# Design review: a minibinder against a Microscilla SiaC family protein

The target was a SiaC family regulatory phosphoprotein domain-containing protein from Microscilla.

Target sequence: MHLFIPQGDFSPAIYWDYTIIRLDIRGESTMENPQDFYAHLIDLLQPSLAANPCKKLELNLDLSYLNTGSQKSLYELFEFFIDQGLDAYINWWVDDAEDDYELQAIGDYTCDFPAFRVRVLQRA

Starting binder sequence: SSPEEEEQRRRYRDQLANFEENLADYEEEIRQNEGQGGAYVENLRQLAEKVRERIAGLREMLA

All structures and outcomes here were predicted, not measured, and real binding may differ.

## 1. N22Y

Asn22, on the binder's first helix, hydrogen-bonded to the backbone of target Val118 and Val120 and rested against Arg119. With tyrosine in its place, binding was predicted to drop sharply from that of the starting design. The mutant could not be placed reliably on the target, and the change was dropped. The ring probably could not reproduce the small amide's fit against the target strand.

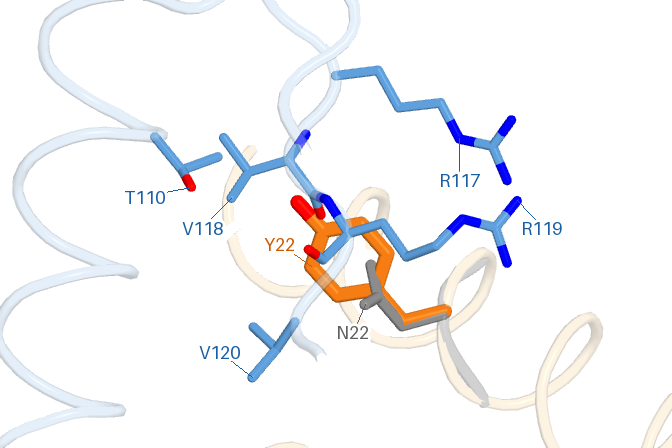
N22Y laid onto the earlier pose near target Val118, Arg119 and Val120, with the old side chain gray, the new one orange and target residues blue. Each close-up shows one of several predicted models, with close polar atoms joined by dashes; some don't hold up in repeat predictions, and the text doesn't count them.

## 2. R11F

Binder Arg11, also on the first helix, lay against target Cys111 and formed a salt bridge with Asp112. Phenylalanine here was predicted to make a much looser binder, so the starting design stayed. No dependable bound arrangement emerged. An aromatic ring cannot pair with a carboxylate, which suggests that the charge mattered beside this acidic target helix.

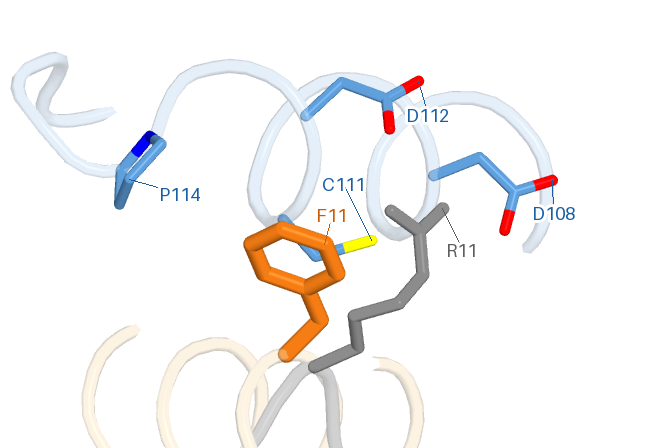
R11F superimposed on the earlier pose, with target Asp108, Cys111, Asp112 and Pro114.

## 3. N22D

This change put a similarly sized acid in place of binder Asn22, the amide bonded to the backbone of target Val118 and Val120. In the prediction, the mutant came out far behind the starting design. Its position on the target was uncertain. Aspartate cannot donate a hydrogen bond as asparagine does, so matching the shape was apparently not enough.

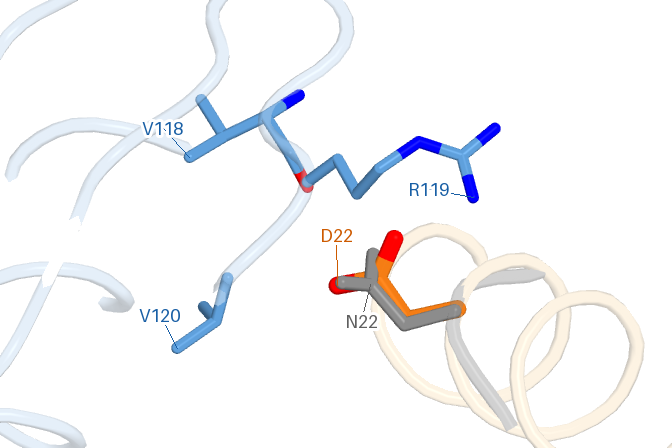
N22D overlaid on the earlier pose beside target Val118, Arg119 and Val120.

## 4. K50R

Lys50, on the binder's second helix, touched target Ala97 and hydrogen-bonded to its backbone. The prediction for arginine was a large gain in binding, and K50R became the best design so far.

Arg50 hydrogen-bonded to target Gln122 and the backbone of Asp95, while binder Asn43 gained a bond to the backbone of target Arg123. Arginine's broad guanidinium group donates hydrogen bonds in several directions, which probably let it bridge the target's acidic loop and the neighbouring strand.

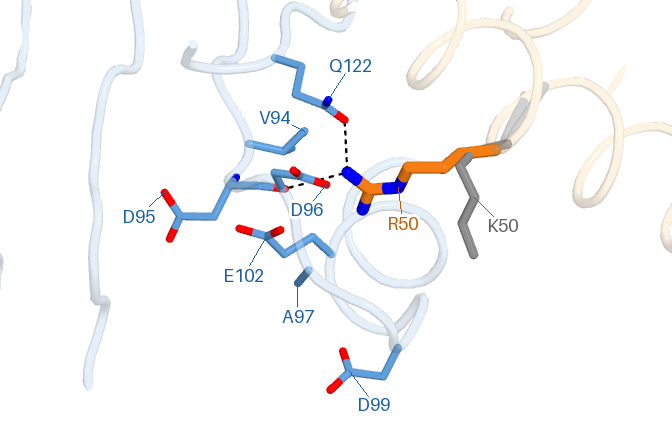
K50R among target residues including Asp95, Ala97 and Gln122.

## 5. R50Y

Tyrosine replaced the binder's new Arg50, which linked the target's Asp95 backbone and Gln122. The predicted binding outlook was strongly negative, and arginine was kept. The mutant had no well-defined placement. A rigid, neutral phenol was probably unable to recreate the bridge between loop and strand.

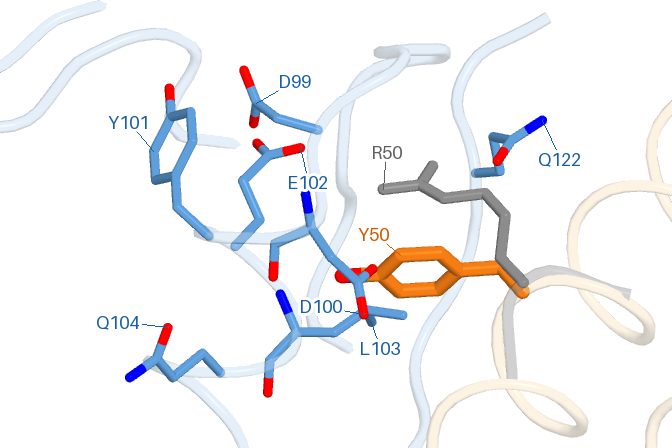
R50Y laid onto the earlier pose near target Asp99, Glu102, Leu103 and Gln122.

## 6. D14G

Binder Asp14, on the first helix, sat against target Cys111, and glycine removed its side chain. The computed effect on binding was neutral, and the change was not carried forward. Gly14 made no consistent contact with the target. The aspartate seemed to contribute little, as might be expected of a charged group against a largely nonpolar cysteine.

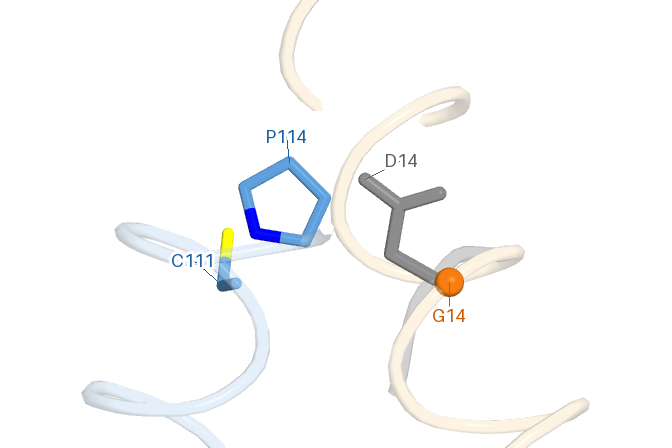
D14G beside target Cys111 and Pro114.

## 7. N22E

In the K50R design, glutamate replaced binder Asn22, which still bonded to the backbone of target Val118 and Val120. Binding was predicted to fall steeply, so asparagine stayed.

The binder adopted a different pose, with Glu22 touching target Tyr89 and forming a salt bridge with Arg119. That charge pair apparently could not make up for the backbone hydrogen bonds, which may have set the binder's alignment along the strand.

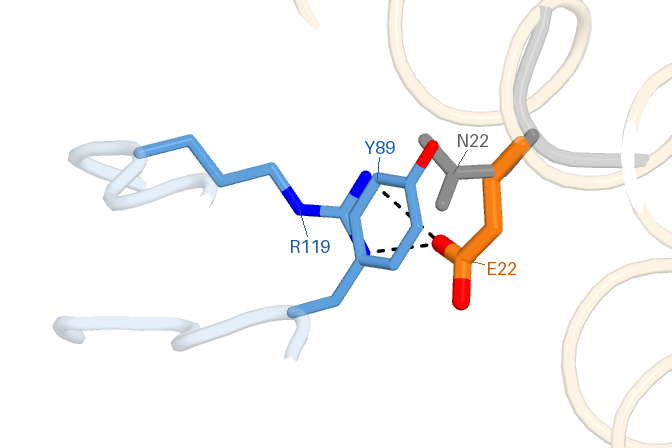
N22E with target Tyr89 and Arg119, the old binder laid onto the new pose.

## 8. R50E

This change reversed the charge of binder Arg50, the partner of target Gln122 and the Asp95 backbone. It was predicted to make the binder far looser than the best design so far. No trustworthy pose was found. Glutamate lacks arginine's hydrogen-bond donors and was probably also repelled by target Asp95, Asp96, Asp99 and Asp100.

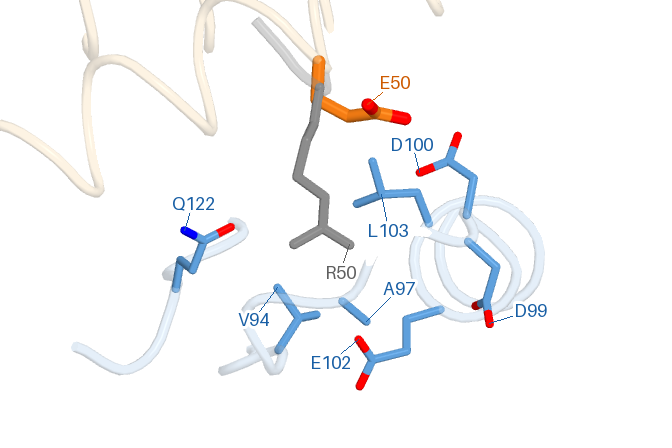
R50E overlaid on the earlier pose, with target Ala97, Asp99, Asp100, Glu102 and Gln122.

## 9. L47V

Binder Leu47, on the second helix, lay across target Val120, Leu121 and Gln122. With the shorter valine, the mutant finished far behind the best design so far in predicted binding.

Val47 still reached target Val120 and Gln122, but not Leu121. Binder Asn43 shifted its hydrogen bond from the backbone of target Arg123 to that of Gln122, and binder Gln46 gained a bond to Gln122. These polar adjustments apparently did not compensate for reduced nonpolar coverage of the strand.

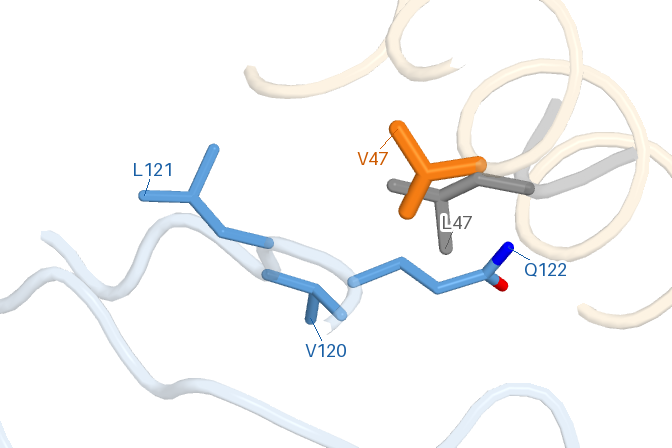
L47V against target Val120, Leu121 and Gln122.

## 10. D14L

Leucine replaced binder Asp14, whose contact was with target Cys111. The computed verdict was a gain in binding, making D14L/K50R the best design so far. Leu14 kept the contact with target Cys111 and extended to Pro114. A hydrophobic side chain probably suited this small nonpolar patch, covering it without the cost of stripping water from a carboxylate.

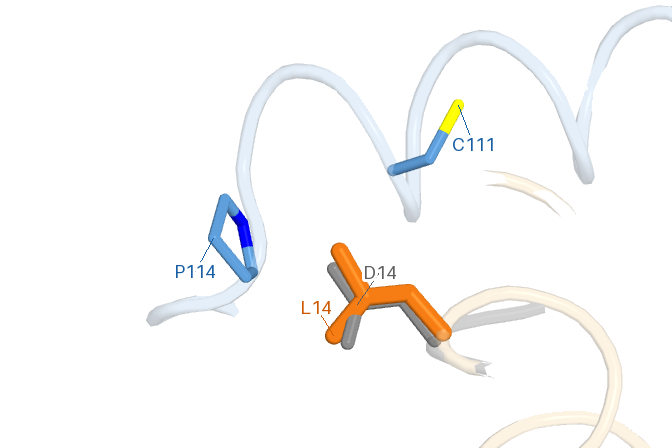
D14L with target Cys111 and Pro114.

## 11. N22Y

Tyrosine was now tried in the D14L/K50R design, where binder Asn22 retained its bonds to the backbone of target Val118 and Val120. The outlook for binding was again modelled as strongly negative, and the change was discarded. As before, the binder could not be positioned with confidence. Improvements elsewhere had apparently not relieved the need for the amide.

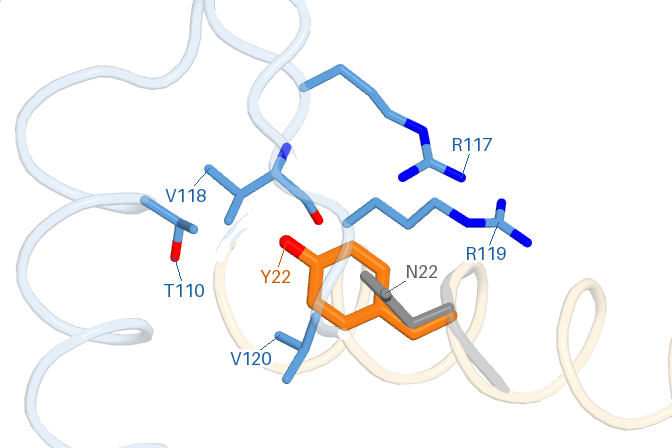
N22Y superimposed on the earlier pose near target Thr110 and Arg117 through Val120.

## 12. Q46E

Binder Gln46, on the second helix, hydrogen-bonded to target Gln122. Changing it to glutamate had a neutral predicted effect on binding, and glutamine was retained. Glu46 preserved that bond but sat near the like charge of target Asp96. Any repulsion seemed modest, perhaps because water screened it.

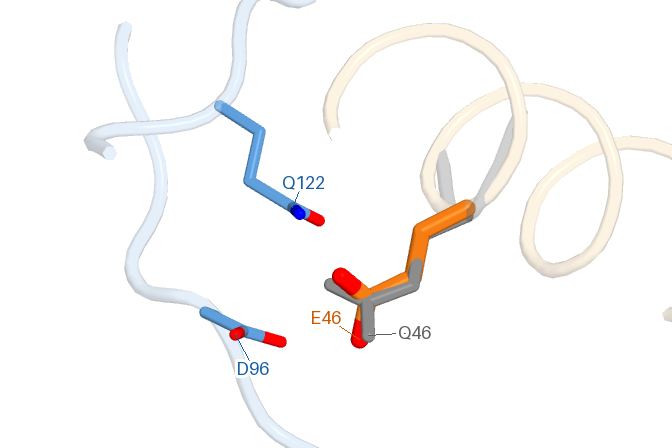
Q46E with target Asp96 and Gln122.

## 13. R50M

In the best design so far, binder Arg50 hydrogen-bonded to target Gln122 and to the backbone of Asp95 and Ala97. With methionine substituted, binding was expected to drop sharply, so arginine stayed.

Met50 rested against target Ala97 and Leu103 without those bonds, and binder Leu47 lost its contact with target Gln122. A long, flexible side chain thus seemed insufficient without the guanidinium group at its tip.

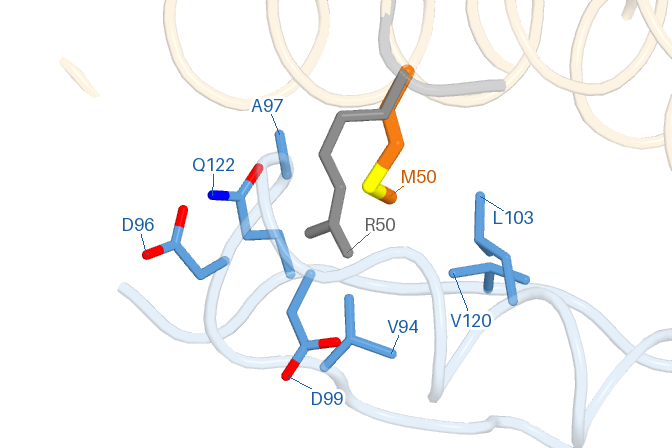
R50M among target residues including Ala97, Leu103 and Gln122.

## 14. Q15P

Binder Gln15, on the first helix, touched target Gly107 and Cys111. Proline was predicted to leave the binder neither tighter nor looser, and it was not adopted. Pro15 touched the same residues, suggesting that this contact did not depend on the amide. Proline usually strains a helix, and the contacts did not explain why it was tolerated.

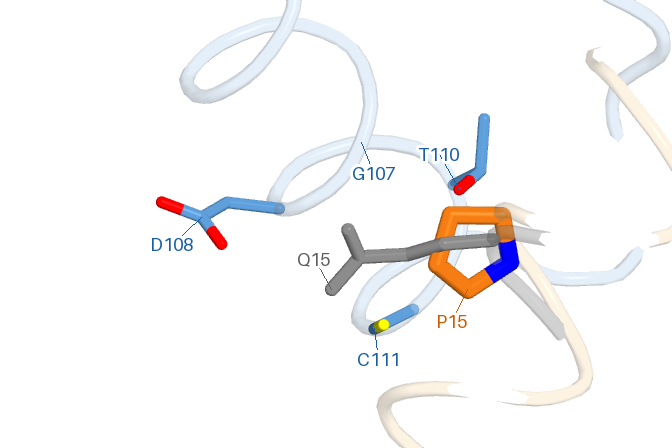
Q15P beside target Gly107, Asp108, Thr110 and Cys111.

## 15. L14M

Methionine replaced binder Leu14, which covered target Cys111 and Pro114. The mutant came out level with the best design so far in predicted binding, so leucine remained. Met14 made the same contacts, consistent with a patch that accepted either medium-sized hydrophobic side chain.

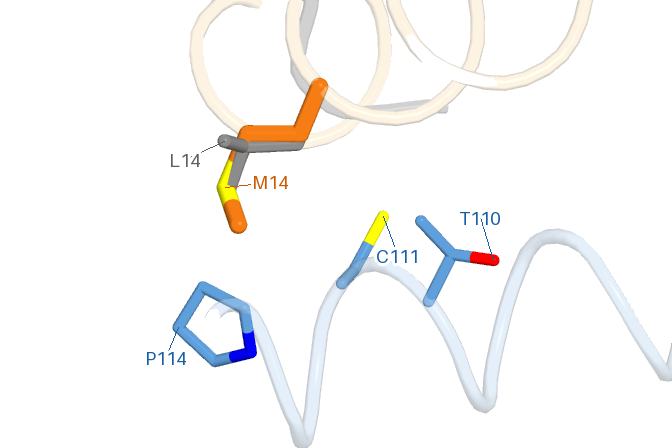
L14M near target Thr110, Cys111 and Pro114.

## 16. L14F

This change put an aromatic ring where binder Leu14 met target Cys111 and Pro114. The prediction was a loss of binding, and leucine was kept. Phe14 retained those contacts and also reached target Thr110, so touching more of the target did not help. The contacts alone did not explain the loss, though the rigid ring may have fitted less comfortably than leucine or methionine.

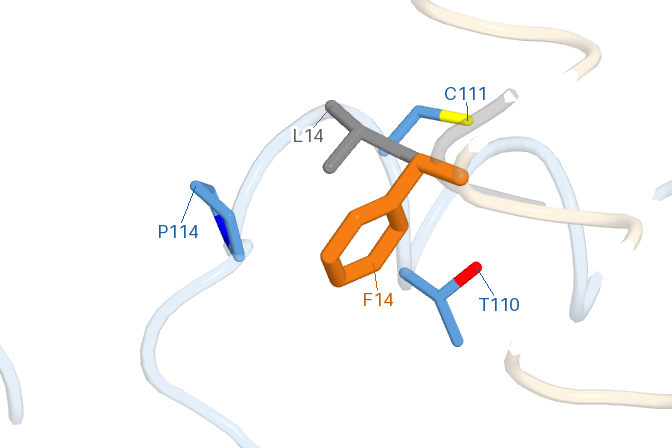
L14F with target Thr110, Cys111 and Pro114.

## 17. V51W

Binder Val51, on the second helix, only grazed target Leu103. With tryptophan there, the predicted binding outlook was strongly negative, and valine stayed. The mutant had no reliable binding mode. Valine's light contact did not necessarily mean there was spare room, and the bulky indole may have crowded the target or the binder's own helices.

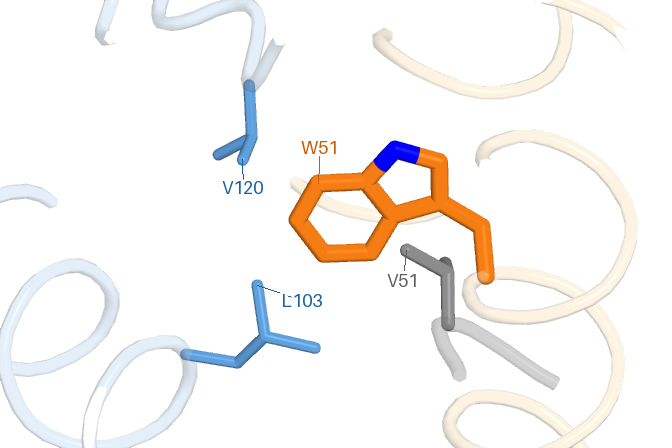
V51W near target Leu103 and Val120.

## 18. L47R

Arginine replaced binder Leu47, which lay over target Val120, Leu121 and Gln122. The computed effect on binding was strongly negative, and the change was rejected. Where this mutant would sit remained unclear. Burying a charge against that mostly nonpolar stretch was probably costly, and together with L47V the result suggested that both leucine's reach and its hydrophobicity mattered.

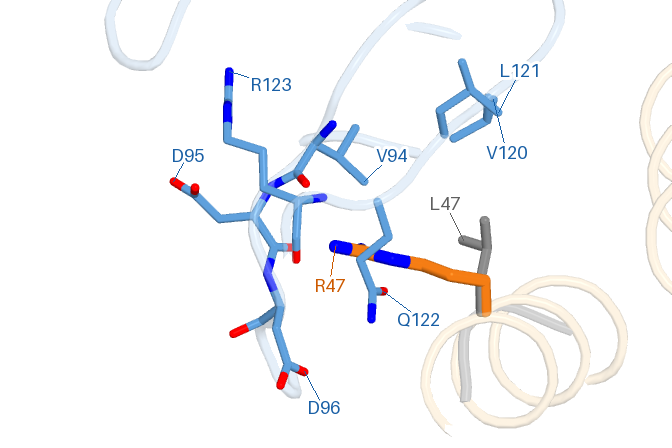
L47R laid onto the earlier pose, with target Val94 through Asp96 and Val120 through Arg123.

## 19. N22D

Aspartate was tried in the D14L/K50R design, replacing the binder Asn22 that bonded to the backbone of target Val118 and Val120. Binding was predicted to fall far below that of the best design so far. Again no convincing pose emerged. Even with target Arg117 and Arg119 nearby, a negative charge seemed no substitute for the amide's ability to both donate and accept hydrogen bonds.

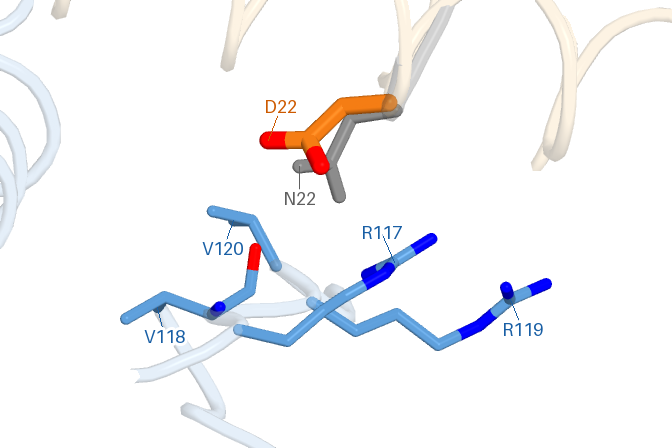
N22D overlaid on the earlier pose beside target Arg117 through Val120.

## The final design

The best design overall was D14L/K50R. It was predicted to bind far better than the starting design, and its interface was modelled with confidence. Each change had been introduced separately, with K50R giving a large predicted gain and D14L a further, more moderate one.

Final binder sequence: SSPEEEEQRRRYRLQLANFEENLADYEEEIRQNEGQGGAYVENLRQLAERVRERIAGLREMLA

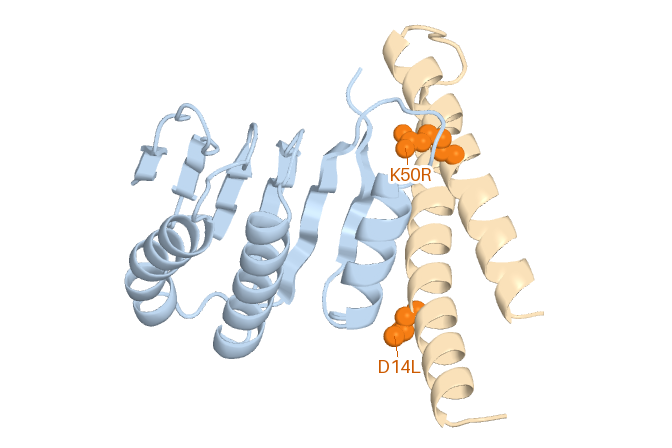
The whole final complex, with the target pale blue, the binder pale orange and the side chains changed by D14L/K50R as orange spheres.

## What this target wants from a binder

The predictions favored a binder that hydrogen-bonded to the target's exposed backbone. Binder position 22 called for asparagine, whose amide met the strand at target Val118 and Val120. Tyrosine, aspartate and glutamate all fared far worse. Binder position 50 called for arginine, bridging the backbone of target Asp95 and Ala97 to Gln122. Even lysine was much less favorable, so positive charge alone seemed insufficient. Binder Arg11, paired with target Asp112, also appeared worth keeping, although only phenylalanine was tried in its place.

For nonpolar contacts, the predictions favored side chains of moderate size: leucine at binder position 47, over target Val120 and Leu121, and leucine or methionine at binder position 14, over target Cys111 and Pro114. Binder positions 15 and 46 each tolerated the one change tried, without benefit. Binder Asn18, Phe19, Glu21, Asp25, Tyr26, Asn43 and Arg54 also lined the final interface but were never varied, so their preferences remained unknown.

The predictions argued against trading backbone hydrogen bonds for a salt bridge or nonpolar contact, placing an acid at binder position 50, shortening or charging position 47, and adding aromatic bulk at positions 14 or 51.